The surface that this binder covers, on a DUF192 domain-containing protein from Bdellovibrionales, is built mostly from loops. They present phenylalanines, prolines and branched hydrophobic side chains, interspersed with a serine, a histidine and arginines, while a helix adds a tryptophan and another phenylalanine.

The target sequence is: MAQLKNLTKNQIITAKVIEARTFWERSKGLLGRDGIDRDTSMWIHQCPSIHTFFMRFTIDAVFVDHQLKVTSIKDKIPPGRITVPTFGSSSVFEMAAGLAREMNIQVGDQLHVGD

The starting minibinder, 93 residues long, is: SLSDEDLAFVVEAGKDGLEDLREVAKEVKEMVKGRSEEEKRRAFSYLREHFFSFFELLEMFIEEAKNNPKSRAELKEIYKNAKELAKETFANQ

A model of the two together, with the target as the first chain:
């Protein structure tokens, strides 16, 4: 099972990674949910900005470049928001609100998806 | 189908989303100043995708509200205002 790891800090961020091919697929998948498990992150490819339109819960978003180096962190994004695109960002990991701070994820950290 | 309470939530969420689109559109216009034409085009392209997503979600909820005339009318007003905002935002892009 693929995990999200912070190689810079030698930590496992989440034990499970779910991939979404498009942001629309992610949006439809979240409309019926009341949260994201703290042990799960969602990796949305080719996604340098997100929205939380009509969501029922708050999330953290960690943006990364093509090499999975953290470019931007949006902590506790409430429902009904969009992020301003961050230049240099390629994709995003969405996770439980507060997890990015709890795991001390910082811009410049090198992330990895794998066993 | 959605309950009256769910439709009330959806109306309020739509209002919040519209206001955030308005604010982020302003931020994107400022952010792209001094950027290359390619960077500017990409930033507006992503913003345009978020507008399209907002419209698709509203269209779905307007259909879900067909048996609740008050909520349906409020959602249609939000949709109309979002269309006007999109026209303003992308007029010269």
């Amino acid at each position: 099972m693929a995990q999200l790891k912070n190689l810079t800090k030698n930590q496992i961020i989440t034990a499970k990674v779910i991939e979404a091919r498009t942001f629309w697929e992610r949006s439809k998948g979240l409309l019926g949910r009341d949260g994201i498990d703290r042990d799960t992150s969602m990796w949305i490819h080719q996604c340098p900005s997100i929205h939380t339109f009509f969501m029922r819960f708050t999330i953290d978003a960690v943006f990364v470049d093509h090499q999975l180096k953290v470019t931007s962190i949006k902590d506790k994004i409430p429902p009904g928001r969009i992020t301003v695109p961050t230049f240099g960002s390629s994709s995003v990991f969405e996770m439980a609100a507060g997890l990015a701070r709890e795991m001390n994820i910082q811009v410049g950290d090198q992330l990895h998806v794998g066993d | 189908s959605l309950s009256d309470e769910d439709l009330a939530f959806v109306v309020e969420a739509g209002k919040d989303g519209l206001e955030d689109l308005r604010e982020v559109a302003k931020e994107v216009k400022e952010m792209v100043k001094g950027r290359s034409e390619e960077e500017k085009r990409r930033a507006f392209s992503y913003l345009r995708e978020h507008f399209f997503s907002f419209f698709e979600l509203l269209e779905m909820f307007i259909e879900e509200a067909k048996n609740n005339p008050k909520s349906r009318a409020e959602l249609k007003e939000i949709y109309k205002n979002a269309k006007e905002l999109a026209k303003e935002t992308f007029a010269n892009q």

Every structure and every effect on binding described here is a computed prediction, presumably a reasonable guess, and none has been measured.

At the start, the binder's first helix runs from a salt bridge with target Arg56, past target Phe54 and Ile82, to target Val84 and Phe87. Its second helix covers target Pro48 through His51, Trp24 and Phe54. The binder has a Phe54 of its own, which rests against the target's. Each candidate is compared with the parent sequence, meaning the best design so far.

If Y46Q is introduced, the predicted verdict for binding is no real change. Tyr46, in the binder's second helix, rests on target Pro48, and glutamine keeps that contact while also reaching Pro85. The aromatic ring seems dispensable here, but the replacement brings no advantage, so tyrosine stays.

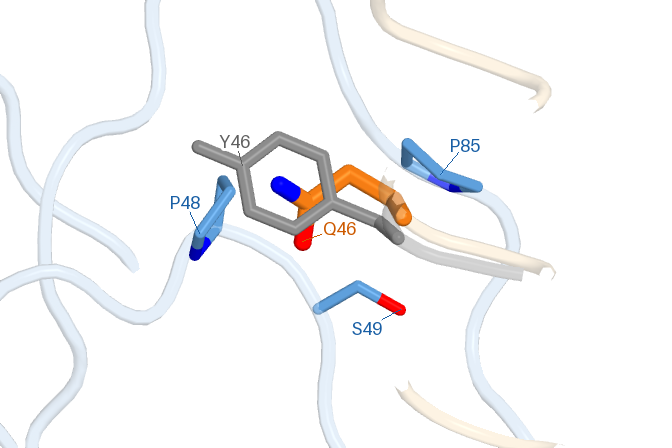
Y46Q beside target Pro48, Ser49 and Pro85, with the old side chain gray, the new one orange and target residues blue. Each close-up shows one of several predicted models, with close polar atoms joined by dashes; the text goes by what most predictions agree on, which may be fewer bonds.

The V28I replacement enhances predicted affinity for the target. At this position in the first helix, valine and isoleucine both only graze target Val84 and Pro85. The extra methylene may fill space a little better, although the contacts do not explain the gain. Ile28 enters the parent sequence.

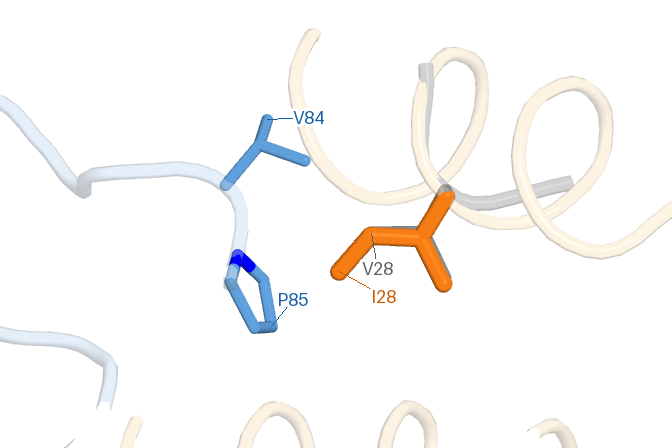
V28I beside target Val84 and Pro85.

In terms of modelled binding, L57E is a step backward from the parent sequence. Binder Leu57 lies against target Trp24, Leu31 and Phe54. Glutamate trades Leu31 for Phe23 and hydrogen-bonds to the target's Ser27, His51 and Trp24 backbone. However, the binder shifts, so that its Asp20 leaves target Arg81 and Ile82, and its Glu27 leaves Val84. The new hydrogen bonds apparently do not repay the disruption and the cost of placing a charge among hydrophobic groups. Leucine stays.

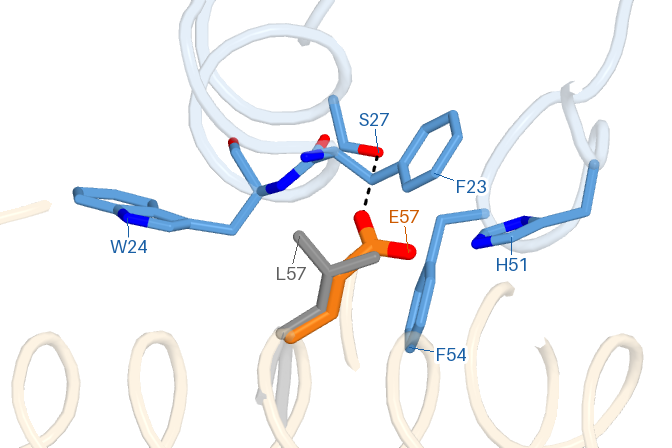
L57E with target Phe23, Trp24, Ser27, His51 and Phe54, the old binder laid onto the new pose.

If F9E and D16Q are introduced together, the expected verdict is a large impairment. Binder Phe9 lies along target Arg56. Glutamate forms a salt bridge with that arginine instead, but the existing bridge from binder Asp6 disappears, while Gln16 moves closer against target Gly80. Exchanging one bridge for another at the price of an aromatic contact may be a poor bargain, though neither replacement is tested alone. Both are discarded.

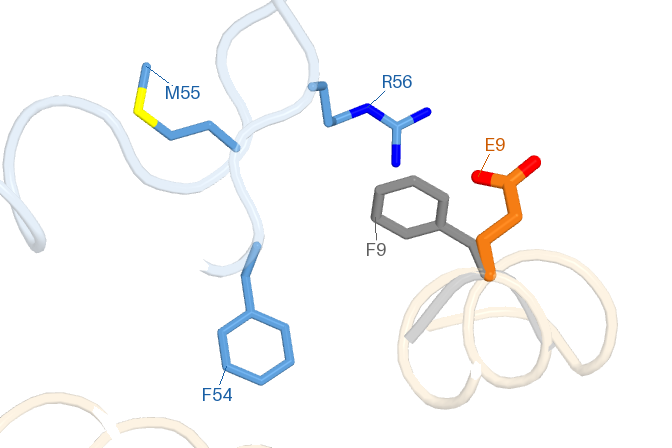
F9E beside target Phe54, Met55 and Arg56.

The E27Q and S53D replacements greatly enhance predicted affinity. Binder position 27 touches target Val84 both before and after losing its charge. In the second helix, Asp53 keeps the hydrogen bond that serine makes to target His51 and adds packing against His51 and Trp24. A carboxylate is a plausible partner for a histidine ring, but the credit cannot be divided between the two changes. Both join the parent sequence.

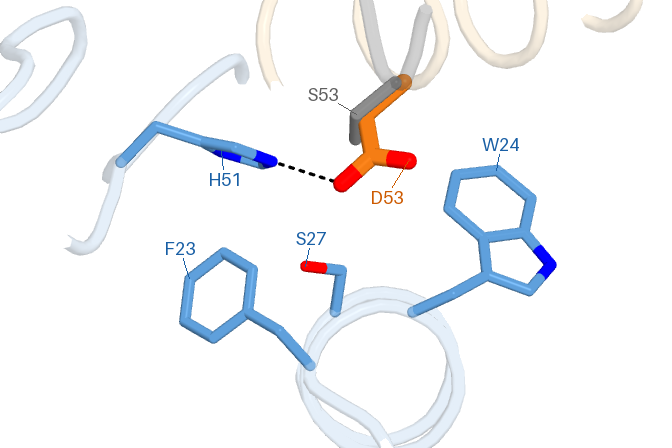
S53D among target Phe23, Trp24, Ser27 and His51.

For computed binding, A13Q is a step down from the parent sequence. The binder's small Ala13 sits against target Phe54. Glutamine preserves this contact and adds a hydrogen bond to the same residue's backbone, yet binder Phe9, Asp53 and Leu57 lose touch with target Phe54, Trp24 and Leu31, respectively. The longer side chain probably disturbs a close fit, and alanine is retained.

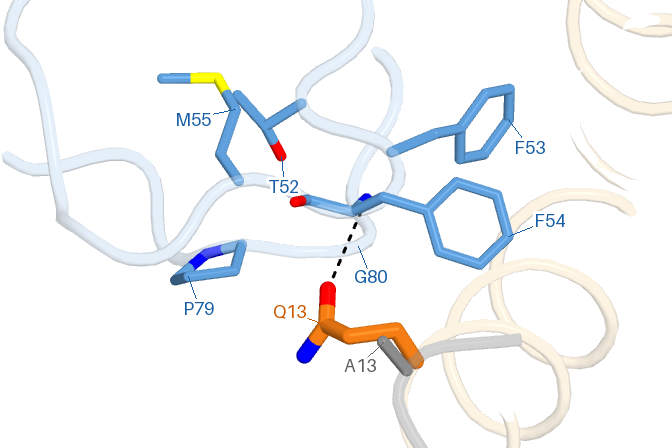
A13Q with target Thr52 through Met55, Pro79 and Gly80.

If D20S is introduced, binding is predicted to suffer greatly. Binder Asp20 lies against target Arg81 and hydrogen-bonds to the backbone of Ile82, and serine does both as well. Elsewhere, binder Asp53 parts from target Trp24. These contacts hardly account for so large a loss, but one reasonable inference is that a negative charge is valuable beside the arginine. Aspartate stays.

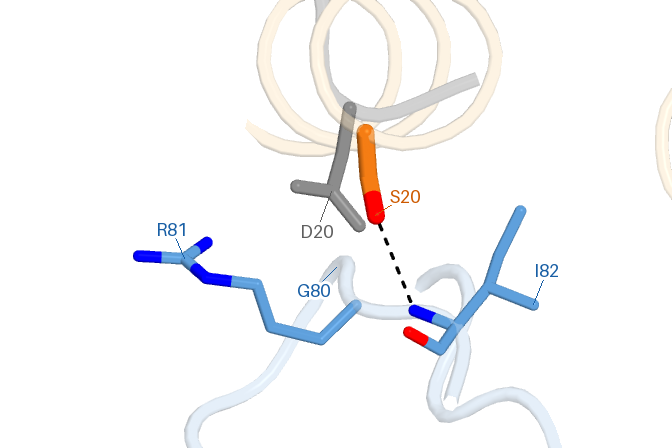
D20S beside target Gly80, Arg81 and Ile82.

The L57G replacement sharply reduces modelled affinity. Without a side chain, this binder position no longer fills the space among target Trp24, Leu31 and Phe54, and merely brushes Phe23 and Phe54. Binder Gln27 and Asp53 also lose packing on target Val84 and Trp24. Glycine may weaken the helix too, but taken with the glutamate result, this suggests a site that prefers hydrophobic bulk. Leu57 is kept.

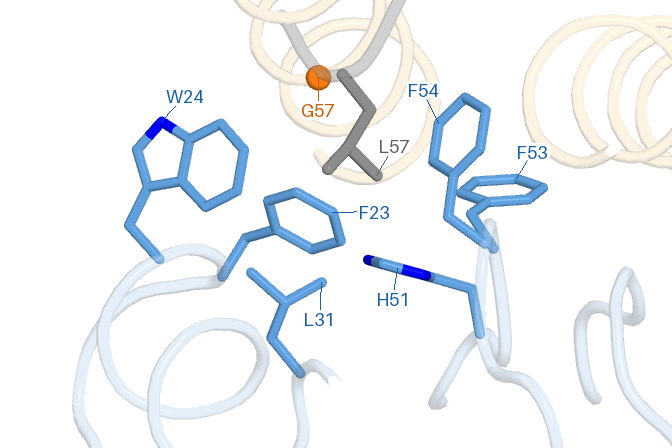
L57G with target Phe23, Trp24, Leu31, His51, Phe53 and Phe54.

In terms of predicted binding, A43Q is a long step backward. Alanine, in the binder's second helix, scarcely reaches target Pro85, and glutamine does no better. Binder Tyr46 gains contact with that proline, but binder Ile28, Glu39 and Asp53 come away from target Pro85, Phe87 and Trp24, respectively. In this setting the amide seems to take up room without finding a partner, and the parent sequence is unchanged.

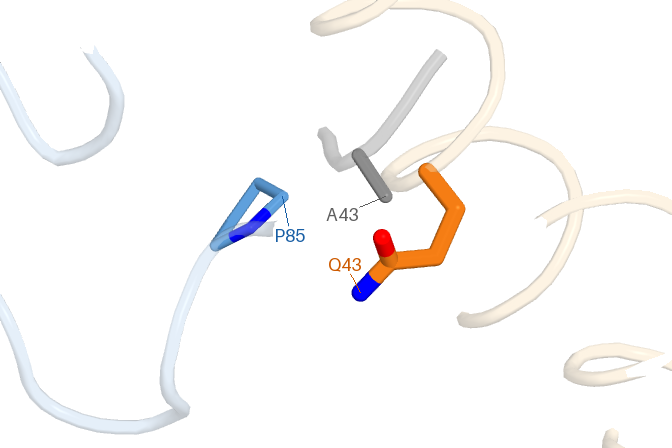
A43Q beside target Pro85.

If F9M, E39D and M60R are introduced, the computed verdict is severe impairment. Binder Phe9 touches target Phe54 and Arg56 in the parent sequence, whereas methionine finds no lasting contact. Asp39 still meets target Phe87. Arg60 reaches target Trp24, unlike the methionine that skims Leu31, but binder Asp53 and Glu56 lose that tryptophan, and the Asp6 salt bridge breaks. The damage could arise in several places, and none of these replacements is kept.

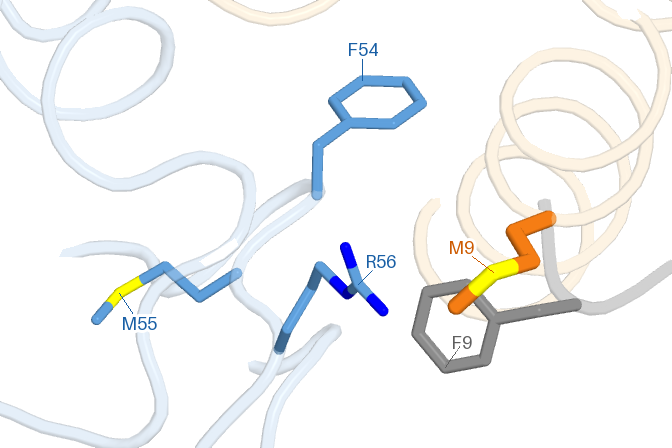
F9M beside target Phe54, Met55 and Arg56.

The A13L, Q27R and L57N replacements greatly reduce expected affinity. The original binder residues cover target Phe54, Val84, Trp24 and Leu31, but this candidate cannot be placed reliably on the target, so its contacts are unknown. Enlarging position 13 and making position 57 polar both echo earlier losses, without proving either responsible. The candidate is set aside.

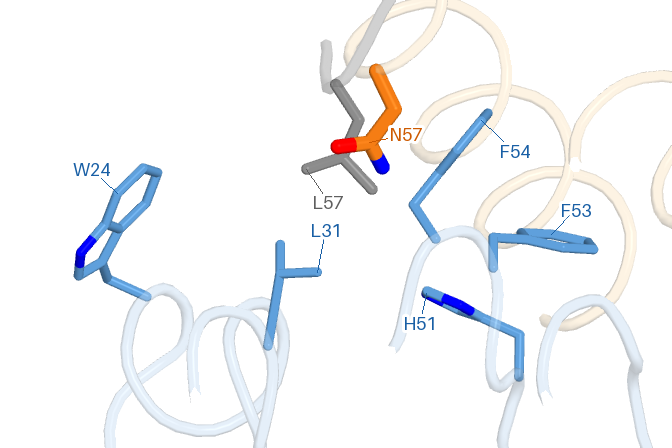
L57N with target Trp24, Leu31, His51, Phe53 and Phe54.

For modelled binding, the combination of D16G, I28V and F54L falls far behind the parent sequence. Gly16, like aspartate, only skims target Gly80, and Val28 loosens the contact that isoleucine now makes with target Pro85. Leucine at binder position 54 still meets target Phe53 and Phe54, but binder Leu21 loses Phe53. A more flexible helix, the reversal of an earlier gain and the loss of an aromatic ring could each contribute. None is carried forward.

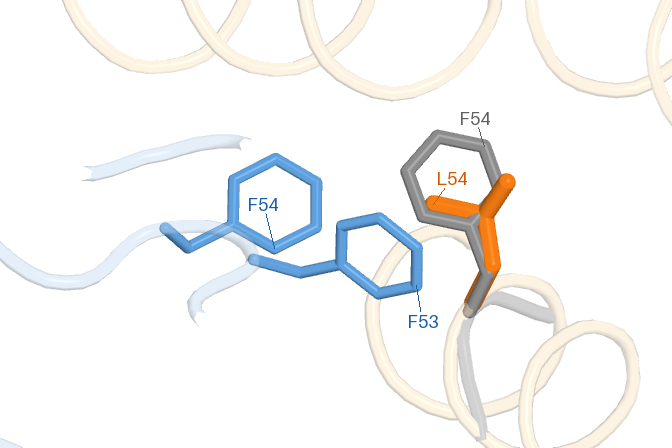
The binder's F54L beside target Phe53 and Phe54.

If V10I, L21K and M31I are introduced, the prediction is much weaker binding. In the parent sequence, Val10 touches target Phe54, Leu21 covers target Phe53 and Ile82, and Met31 spans target Val84, Pro85 and Phe87. No trustworthy arrangement emerges for the new complex. Burying a charged lysine between hydrophobic side chains is a plausible cause, though it is not isolated, and the parent sequence stands.

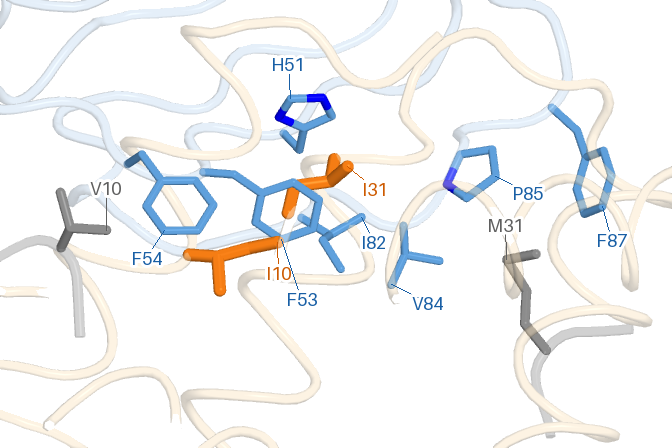
M31I and V10I, laid onto the earlier design's pose, with target residues including Phe54, Val84, Pro85 and Phe87.

The V10A, M31Q and A43Q replacements enhance predicted affinity. Ala10 largely withdraws from target Phe54. Gln31 gives up methionine's packing on target Val84 and Pro85, but both it and Gln43 hydrogen-bond to the Pro85 backbone and lie against Phe87. Binder Gln43 and Tyr46 also settle against that proline, and binder Asp20 against target Ile82. All three replacements enter the parent sequence.

Recall that A43Q alone is strongly unfavorable in the predictions. Proline has no backbone NH, so the partner for these amides is its carbonyl oxygen. Perhaps replacing binder Met31 lets Gln43 reach that oxygen, although a contribution from Ala10 cannot be excluded.

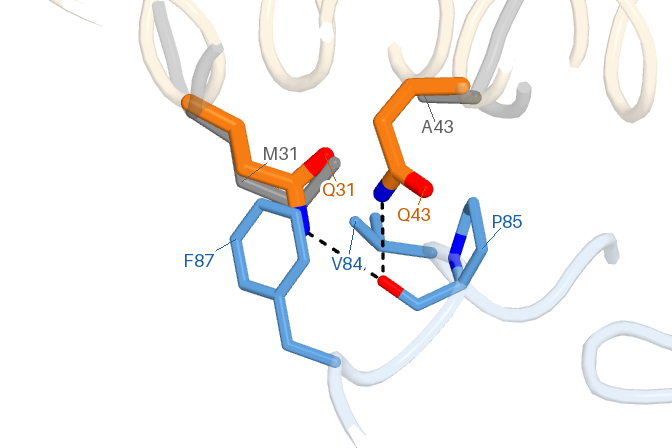
M31Q and A43Q beside target Val84, Pro85 and Phe87.

In terms of computed binding, F9W is neither a gain nor a loss. Tryptophan covers target Phe54 and Arg56 just as phenylalanine does, suggesting that either aromatic face serves. Binder Asp20, Glu39 and Asp53 lose packing on target Ile82, Phe87 and Trp24, a reminder that lost contacts need not bring a net penalty. Phe9 stays.

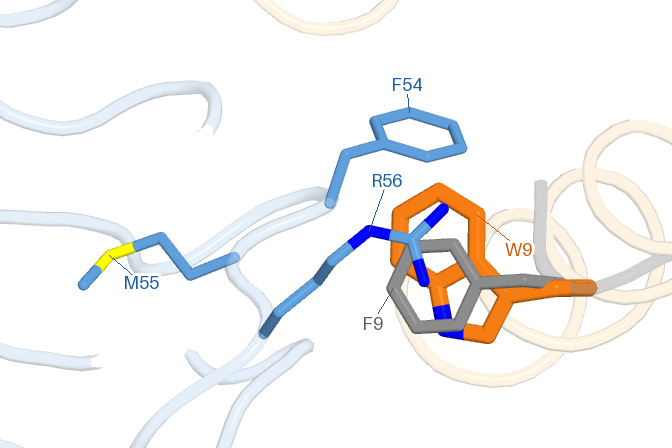
F9W beside target Phe54, Met55 and Arg56.

If D6E and F61Y are introduced, the expected verdict is essentially no change. Binder Glu6 only grazes target Arg56, giving up aspartate's salt bridge, while Tyr61 keeps a ring against target Phe54. Binder Asp20 loses its packing on target Ile82. The bridge may be of modest value, unless tyrosine compensates for it. Neither replacement is adopted.

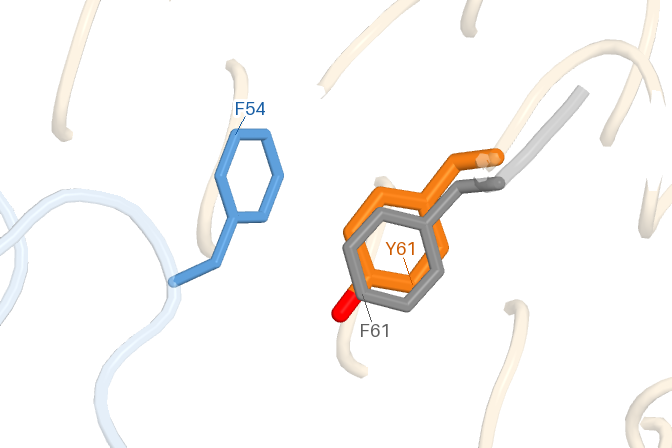
F61Y beside target Phe54.

The best design overall carries V10A, E27Q, V28I, M31Q, A43Q and S53D. It is predicted to bind far better than the starting design, with a confidently modelled interface.

Its sequence is: SLSDEDLAFAVEAGKDGLEDLREVAKQIKEQVKGRSEEEKRRQFSYLREHFFDFFELLEMFIEEAKNNPKSRAELKEIYKNAKELAKETFANQ

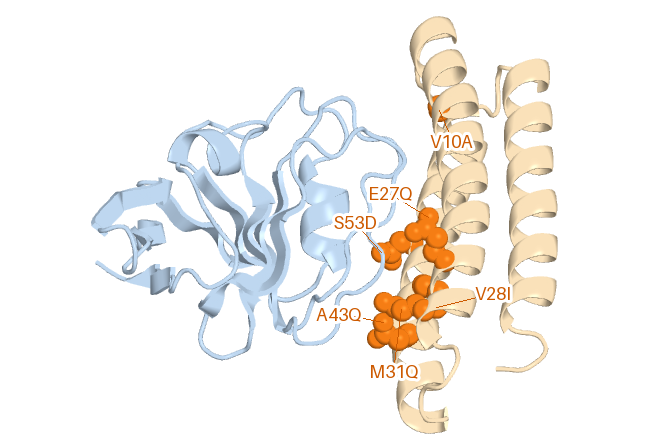
The whole final complex, with the target pale blue, the binder pale orange and side chains that differ from the start as orange spheres.

Against this target, the predictions favor a hydrophobic center. Target Phe54 is surrounded by aromatic rings at binder positions 9, 54 and 61, leucines at 57 and 58, and a small alanine at 13. Binder Leu57 also reaches target Trp24 and Leu31, while binder Leu21 and Val24 cover target Ile82. Near target Pro85, isoleucine is preferred to valine at binder position 28.

Around that center, they favor polar groups with definite partners: binder Asp20 beside target Arg81 and the Ile82 backbone, His50 at target Ser49, and Asp53, introduced with Gln27, at target His51. Binder glutamines at 31 and 43, introduced with Ala10, share the backbone of target Pro85.

They disfavor glutamate or glycine at binder position 57, a longer side chain such as glutamine at 13, serine in place of the acid at 20, and glutamine at 43 on its own. Candidates lacking a ring at 9 or 54, or carrying lysine at 21, also fare badly, though always alongside other replacements. Above all, the predictions argue against gaining a hydrogen bond or salt bridge at the expense of the surrounding fit.